Design review of a nanobody against a PemK/MazF family toxin

The surface covered by the binder consisted of a helix near the target's C terminus and the strands and loops beside it, where phenylalanine, leucine and methionine side chains lay alongside several acidic ones. The target was a PemK/MazF family toxin from a type II toxin-antitoxin system of Fusobacteriales, and the binder was a 118-residue nanobody (VHH). All structures and outcomes here were predicted computationally, and none has been tested by experiment.

Target sequence: MTYDILGVYLVDFKANNIGGEMSGKHYALILSELSKKDYTLLAAPITSKKAGKKYRGGFTIDCTKYQKNPTHKKAFVKIRKMREISKSRIYGDKIYDLDVKDKEQLQKVFQKFFSFLDELDDIQIKAEGTF

Starting binder sequence: QVQLVETGGGLVQPGGSLKLSCAASGSTSSILAMGWYRQAPGKQRELVATMYSFGGTNSEDSVKGRFTISRDNAKNTVYLQMNSLKPEDTAVYYCNALTVRGGFRRYWGQGTQVTVSS

In silico complex, binder last:
Amino acid sequence: MTYDILGVYLVDFKANNIGGEMSGKHYALILSELSKKDYTLLAAPITSKKAGKKYRGGFTIDCTKYQKNPTHKKAFVKIRKMREISKSRIYGDKIYDLDVKDKEQLQKVFQKFFSFLDELDDIQIKAEGTF
Amino acid sequence: QVQLVETGGGLVQPGGSLKLSCAASGSTSSILAMGWYRQAPGKQRELVATMYSFGGTNSEDSVKGRFTISRDNAKNTVYLQMNSLKPEDTAVYYCNALTVRGGFRRYWGQGTQVTVSS
């Protein structure tokens, strides 16, 4: 099965996750699928935004742009929590694709994130992502 | 693990062109970004251009309009087309891949020399 890059799908992150990793079923943004033969791909989890809570390392989506009756009106794409996942965790059809405005936000978040990682490489510190 | 093989460096005259290639093999489904850095003698390594997994790009201001990064997904290969080369572009150019597998890891090629001189 092939998945569209920058498509949003339902993903089961399962219950036995470590530390601050997302668990259970969440929407997720597909960030890469380089080969149809690969059984993994990169995805970033999406969580509903709660009033008064701060969100960082990602960007906000207005879900009403994509769905008539969304479960939540605003969601946060957790780019800092991106991870390689098995395609077997992905269920159902594509829910939506990002529009141009949200792709621009993604680009800005990646540029900021990669500048930070380049700084760490200059200090020769191994960087590890956490989900 | 990811292995990177660079080709395309060499000696060119000012105003000339070169195309660098970097082919990735191994665990390529975990690649979040591929790109090019350069290091001139006595200077710090600097970003030249990066291609993100979703197709977005970033490049250093000094090369915008002259250098273009592109990708062939079927071959897991990124290219750097370098036009209007100047003596200050002389450096060792390194391919880089950033992966996400249990953490963020960078892989580097061995580098290819680009020399721009008369």
């Amino acid at each position: 099965m092939t998945y569209d890059i920058l498509g949003v799908y339902l993903v089961d992150f399962k219950a036995n996750n470590i530390g601050g990793e997302m668990s259970g079923k969440h929407y997720a943004l597909i960030l890469s699928e380089l080969s149809k033969k690969d059984y993994t791909l990169l995805a970033a989890p999406i969580t509903s935004k709660k009033a008064g809570k701060k969100y960082r390392g990602g960007f906000t989506i207005d879900c009403t742009k994509y769905q008539k009756n969304p479960t939540h009106k605003k969601a946060f794409v957790k780019i800092r929590k991106m991870r390689e996942i098995s395609k077997s965790r992905i269920y159902g059809d594509k829910i939506y694709d990002l529009d141009v405005k949200d792709k621009e936000q993604l680009q800005k978040v990646f540029q900021k994130f990669f500048s930070f990682l380049d700084e760490l490489d200059d200090i020769q510190i191994k960087a590890e992502g956490t989900f | 693990q990811v292995q990177l093989v660079e080709t395309g460096g060499g000696l060119v005259q000012p105003g000339g062109s070169l195309k660098l290639s970097c082919a990735a093999s191994g665990s390529t489904s975990s690649i979040l970004a591929m790109g090019w850095y350069r290091q001139a003698p006595g200077k710090q390594r600097e970003l030249v251009a990066t291609m993100y997994s979703f197709g977005g790009t970033n490049s250093e201001d000094s090369v915008k309009g002259r250098f273009t990064i592109s990708r062939d997904n079927a071959k897991n290969t990124v290219y750097l087309q370098m036009n209007s080369l100047k003596p200050e572009d002389t450096a060792v150019y390194y391919c880089n891949a950033l992966t996400v597998r249990g953490g963020f890891r960078r892989y580097w090629g061995q580098g290819t020399q680009v020399t721009v001189s008369s």

Residues are numbered sequentially along each chain, without an antibody numbering scheme. At the start, all three of the binder's complementarity-determining loops (CDR1, CDR2 and CDR3) touched the target, as did framework residue Y37. Each trial made an edit to the parent sequence, meaning the best design up to that point, and was judged against it.

Trial 1. A33S, in CDR1, gave a large predicted loss. The alanine had rested against target F114, and with serine the binder could no longer be placed reliably on the target. A hydroxyl pressed against an aromatic ring may give up its water without finding a good hydrogen-bond partner, although there was no dependable structure to confirm this.

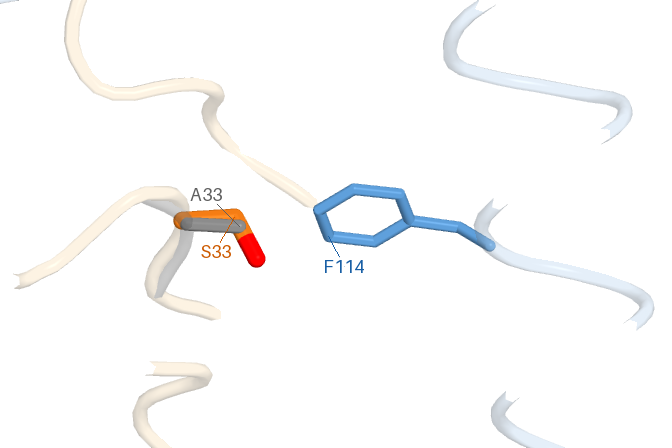
A33S near target F114, overlaid on the parent's pose, with the old side chain gray, the new one orange and target residues blue. Dashes in these pictures mark polar contacts in a single prediction; the text goes by what most predictions agree on, which may be fewer bonds.

Trial 2. F104I, in CDR3, was predicted to be neutral and was not kept. The phenylalanine had lain against target M82, F113 and L117, while isoleucine reached only F113 and L117. A smaller hydrophobic side chain apparently covered this part of the helix adequately.

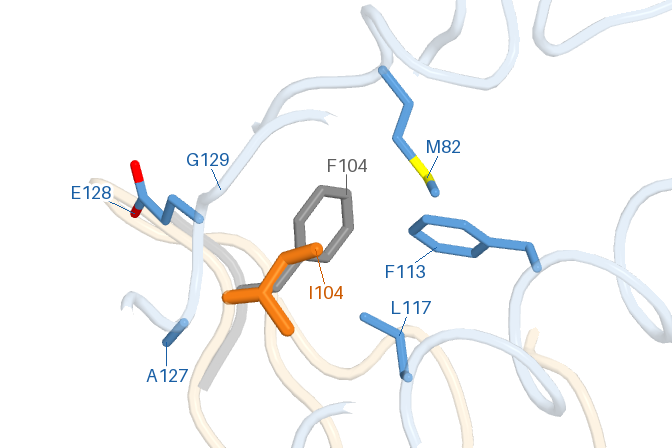
F104I with target M82, F113 and L117.

Trial 3. The calculation disfavored Y52L, in CDR2. Tyrosine had spanned target Q107, F110 and F114, whereas leucine held only the phenylalanines. Binder L32 also lost its packing against target F114, and binder N58 its packing against target Q111. The long ring with its polar tip probably suited this mixed aromatic and polar surface better.

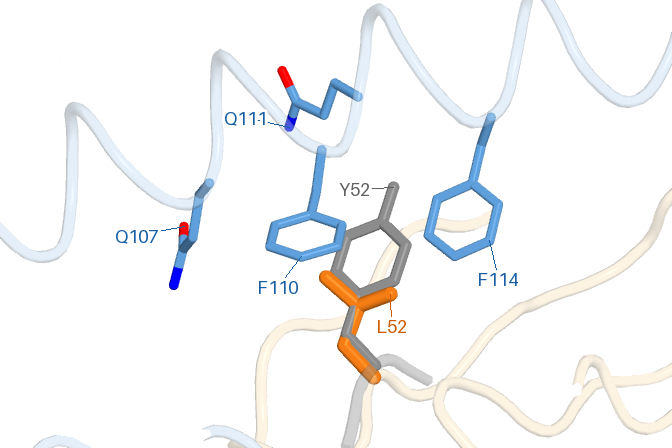
Y52L with target Q107, F110, Q111 and F114.

Trial 4. R105Y, in CDR3, made little predicted difference, and the parent sequence was retained. Neither residue kept up a contact with the target, which would explain why a positive charge could be exchanged for an aromatic ring with so little effect.

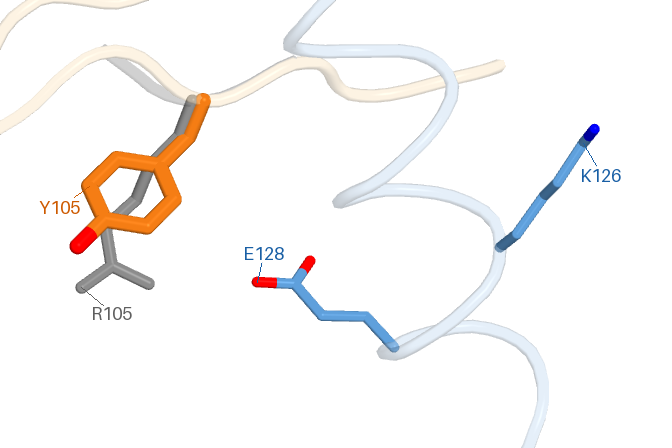
R105Y with target K126 and E128.

Trial 5. S30L, in CDR1, came out neutral in the calculation and was not carried forward. Serine had only grazed target L42 and E84. Leucine packed against both, but the neighboring binder S29 lost its hydrogen bond to target E84, so the added packing may have been offset by the lost polar contact.

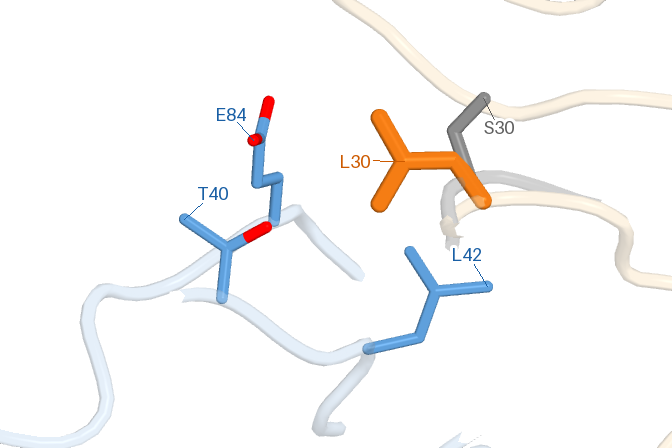
S30L with target T40, L42 and E84.

Trial 6. I31G, in CDR1, was predicted to be deleterious. Isoleucine and glycine alike made only marginal contact with target S32, L34 and L42, and binder S30 even gained packing against target E84. The contacts therefore did not explain the loss. Glycine may have made the loop more flexible or removed some of its internal support.

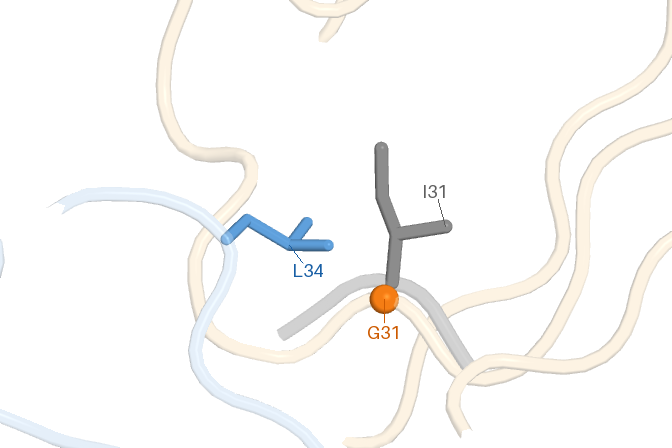
I31G with target L34.

Trial 7. L32Y, in CDR1, was strongly disfavored by the calculation. Leucine had sat among target L42, M82, F110 and F114, while the tyrosine variant yielded no trustworthy model of the complex. This nonpolar patch probably had too little room for a large, rigid ring, and little to offer its hydroxyl.

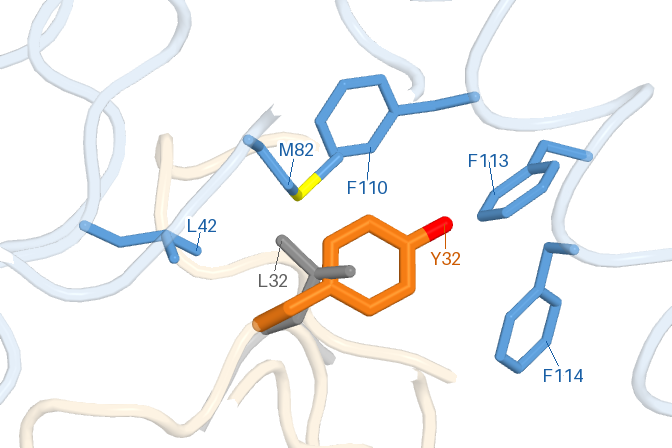
L32Y with target L42, M82, F110, F113 and F114.

Trial 8. S53Q, in CDR2, produced a large predicted loss. Serine had hydrogen-bonded to the backbone of target L31 and nestled against target S32. With glutamine, the binder's position became uncertain. Glutamine can also form hydrogen bonds, but it was probably too long for a site so close to the target's main chain.

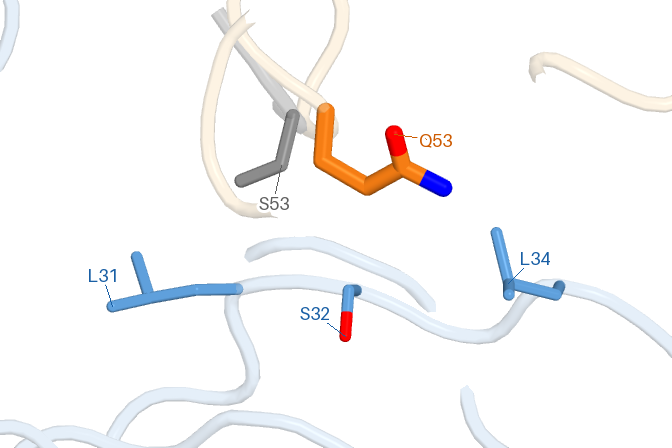
S53Q with target L31, S32 and L34.

Trial 9. T99S, in CDR3, brought a predicted gain and entered the parent sequence. Neither residue had a persistent contact with the target. The changes appeared in CDR2, where binder F54 gained a backbone-to-backbone hydrogen bond with target L31 and binder S53 stopped packing against target S32. Removing a methyl group may have let the loops settle differently, so any benefit was probably indirect.

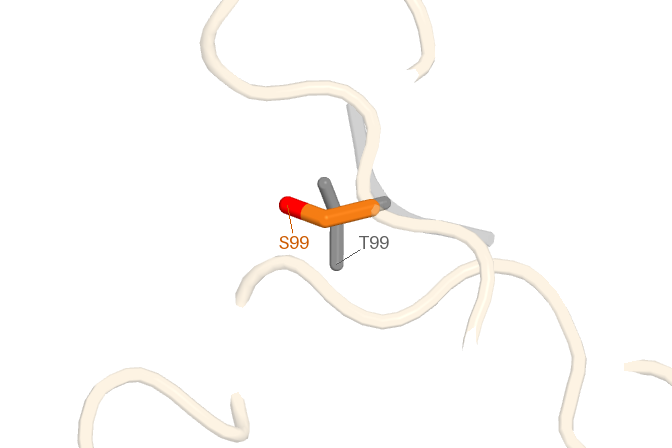
T99S, with no target residue near enough to be drawn.

Trial 10. S53M, in CDR2, was predicted to be strongly deleterious. Methionine reached target F110 but could not make serine's hydrogen bond to the backbone of target L31. The new backbone bond from binder F54 to target L31 also disappeared, as did the packing of binder Y52 against target Q107. The longer side chain seemed to displace CDR2, at a cost that its hydrophobic contact did not repay.

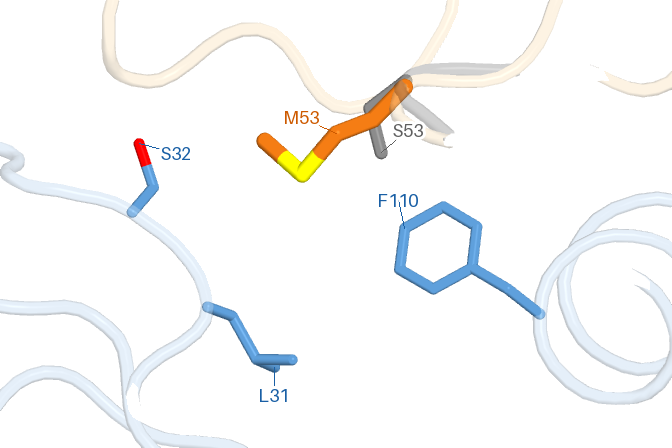
S53M with target L31, S32 and F110, the parent binder overlaid on the variant's pose.

Trial 11. L32A, in CDR1, was favored by the calculation and joined T99S in the parent sequence. Leucine had been packing against target L42, M82 and F110, while alanine only brushed these residues and F114. Binder V100 gained contact with target R83, and binder T50 lost contact with target F114. Taken with the tyrosine result, this suggested a crowded position where a smaller side chain let the surrounding interface fit better.

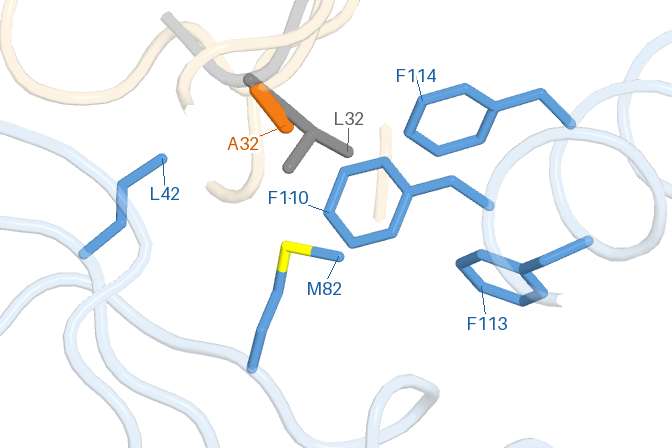
L32A with target L42, M82, F110, F113 and F114.

Trial 12. R106K, in CDR3, left the prediction essentially unchanged and was not adopted. Lysine preserved arginine's salt bridges to target D118 and D121 and also packed against both, while binder V100 lost contact with target L42. Either positive side chain appeared to suit this acidic end of the helix.

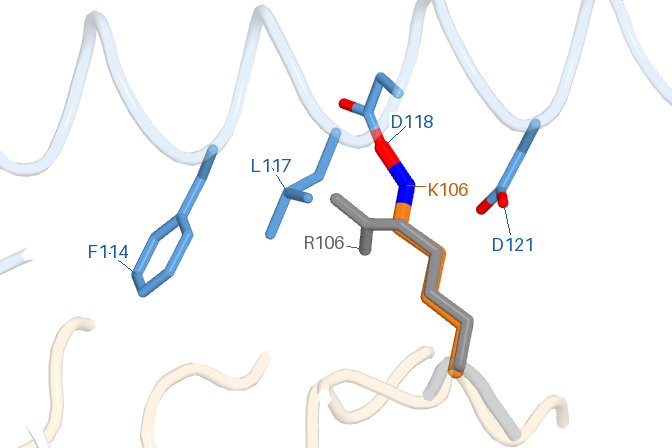
R106K with target F114, L117, D118 and D121.

Trial 13. With F54L, in CDR2, the predicted loss was large. Phenylalanine had packed against target L6, L106 and F110, with its backbone hydrogen-bonded to that of target L31. No reliable arrangement of the complex emerged with leucine. Hydrophobic character alone was apparently insufficient, and the site probably needed the reach and flat face of the ring.

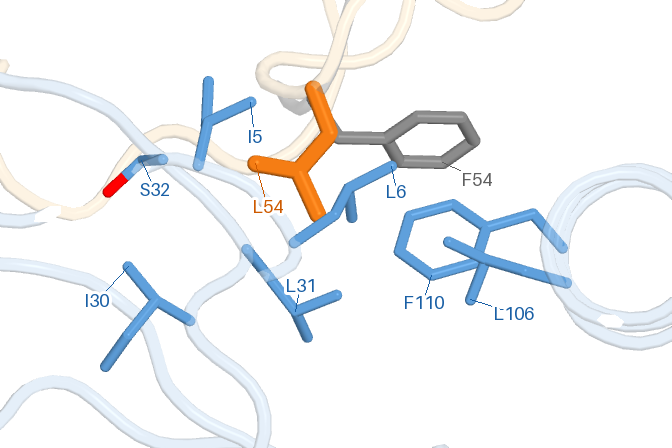
F54L overlaid on the parent's pose, with target I5, L6, L31, L106 and F110.

Trial 14. The calculation strongly disfavored S53H, in CDR2. Histidine lost the hydrogen bond to the backbone of target L31 and made only glancing contact with target L31 and S32. Binder A32 and T50 gained packing against target M82 and F114, respectively, while binder V100 and F104 lost theirs against target L42 and L117. As with glutamine and methionine, a larger residue seemed unable to reproduce serine's close fit.

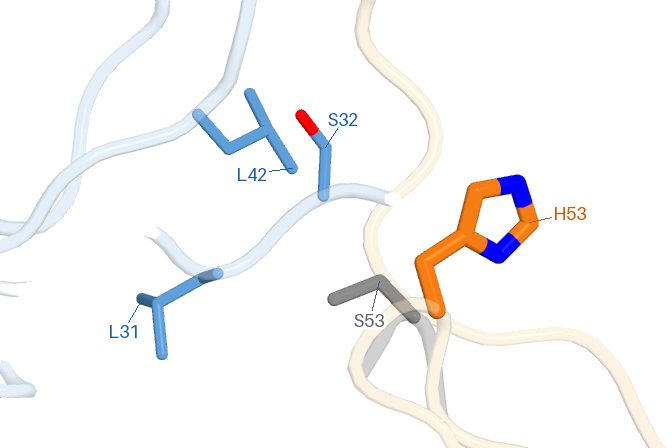
S53H with target L31, S32 and L42.

Trial 15. R101K, in CDR3, was predicted to be neutral, so arginine stayed. Both residues formed a salt bridge with target E84, suggesting that the contact did not depend on the particular shape of arginine's charged group.

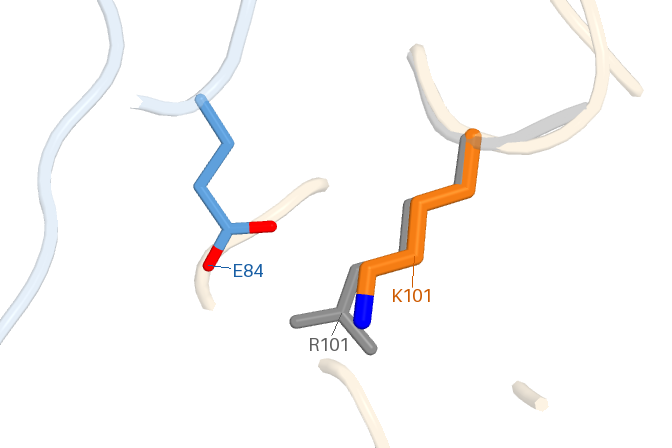
R101K with target E84.

Trial 16. L98I, in CDR3, was predicted to be beneficial and was carried forward with T99S and L32A. Isoleucine lay against target F114 and L117, as leucine had. Elsewhere, binder A32 now packed against target F114, and binder framework residues Q44 and E46 against target Q124. Branching closer to the backbone may have adjusted how the binder sat on the helix and helped the framework meet the target's tail.

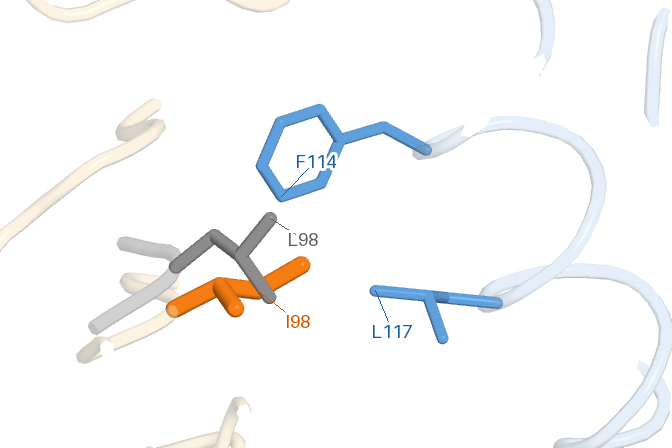
L98I with target F114 and L117.

Trial 17. N58Q, in CDR2, gave neither a clear predicted gain nor a loss and was not kept. Asparagine had both hydrogen-bonded to and packed against target Q111. Glutamine gave up the bond, kept the packing and extended to target A127, while binder R71 and N73 lost their packing against target E33. The extra reach may have roughly balanced these losses.

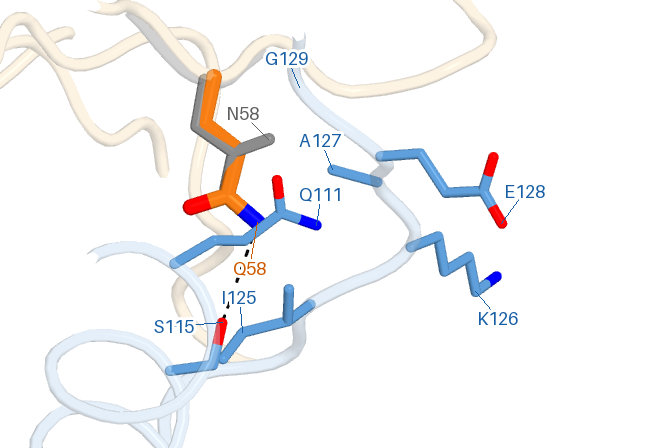
N58Q with target Q111, S115 and A127.

The best design combined L32A, L98I and T99S. It showed a large predicted gain over the starting nanobody, and its interface was modelled with confidence.

Final binder sequence: QVQLVETGGGLVQPGGSLKLSCAASGSTSSIAAMGWYRQAPGKQRELVATMYSFGGTNSEDSVKGRFTISRDNAKNTVYLQMNSLKPEDTAVYYCNAISVRGGFRRYWGQGTQVTVSS

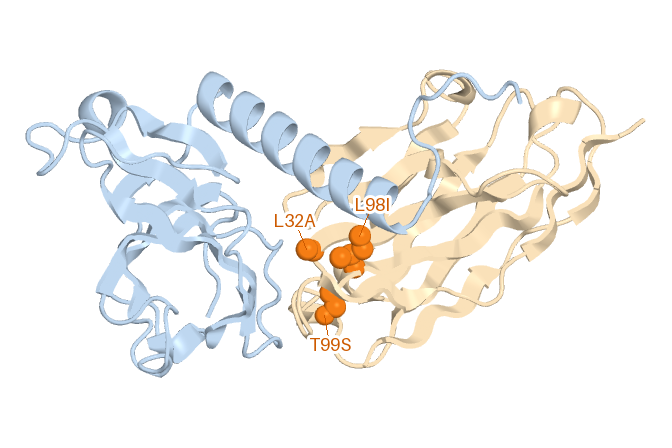
The whole final complex, with the target pale blue, the binder pale orange and the side chains that differ from the start as orange spheres.

For this target, the predictions favored a CDR2 with a small hydrogen-bonding residue between two aromatic rings. Binder Y52 lay along target Q107, F110, Q111 and F114, binder S53 bonded to the backbone of target L31, and binder F54 fitted among target I5, L6, L31, L106 and F110. In CDR1 they favored small nonpolar side chains, with binder A32 and A33 against target F114. In CDR3, the hydrophobic binder residues I98, V100 and F104 together covered target L42, M82, F113, F114 and L117. Isoleucine was preferred to leucine at binder position 98 and tolerated at 104, and serine was preferred to threonine at 99 despite having no lasting target contact.

Around this core, binder R101 paired with target E84 and binder R106 with target D118 and D121. Lysine served about equally well at either position, though removing the charges was never tried. The binder's framework also took part, with Y37 bonded to target D118, residues 44 to 47 meeting target Q124, and R71 and N73 at target E33, but no edit tested those positions.

The changes to avoid, according to the predictions, were more bulk at binder positions 32 and 53, a hydroxyl at 33, leucine in place of the ring at 52 or 54, and glycine at 31. New contacts from binder positions 30 and 58 brought no predicted gain. The favored edits were all modest, each trimming or reshaping a side chain while keeping its chemical character.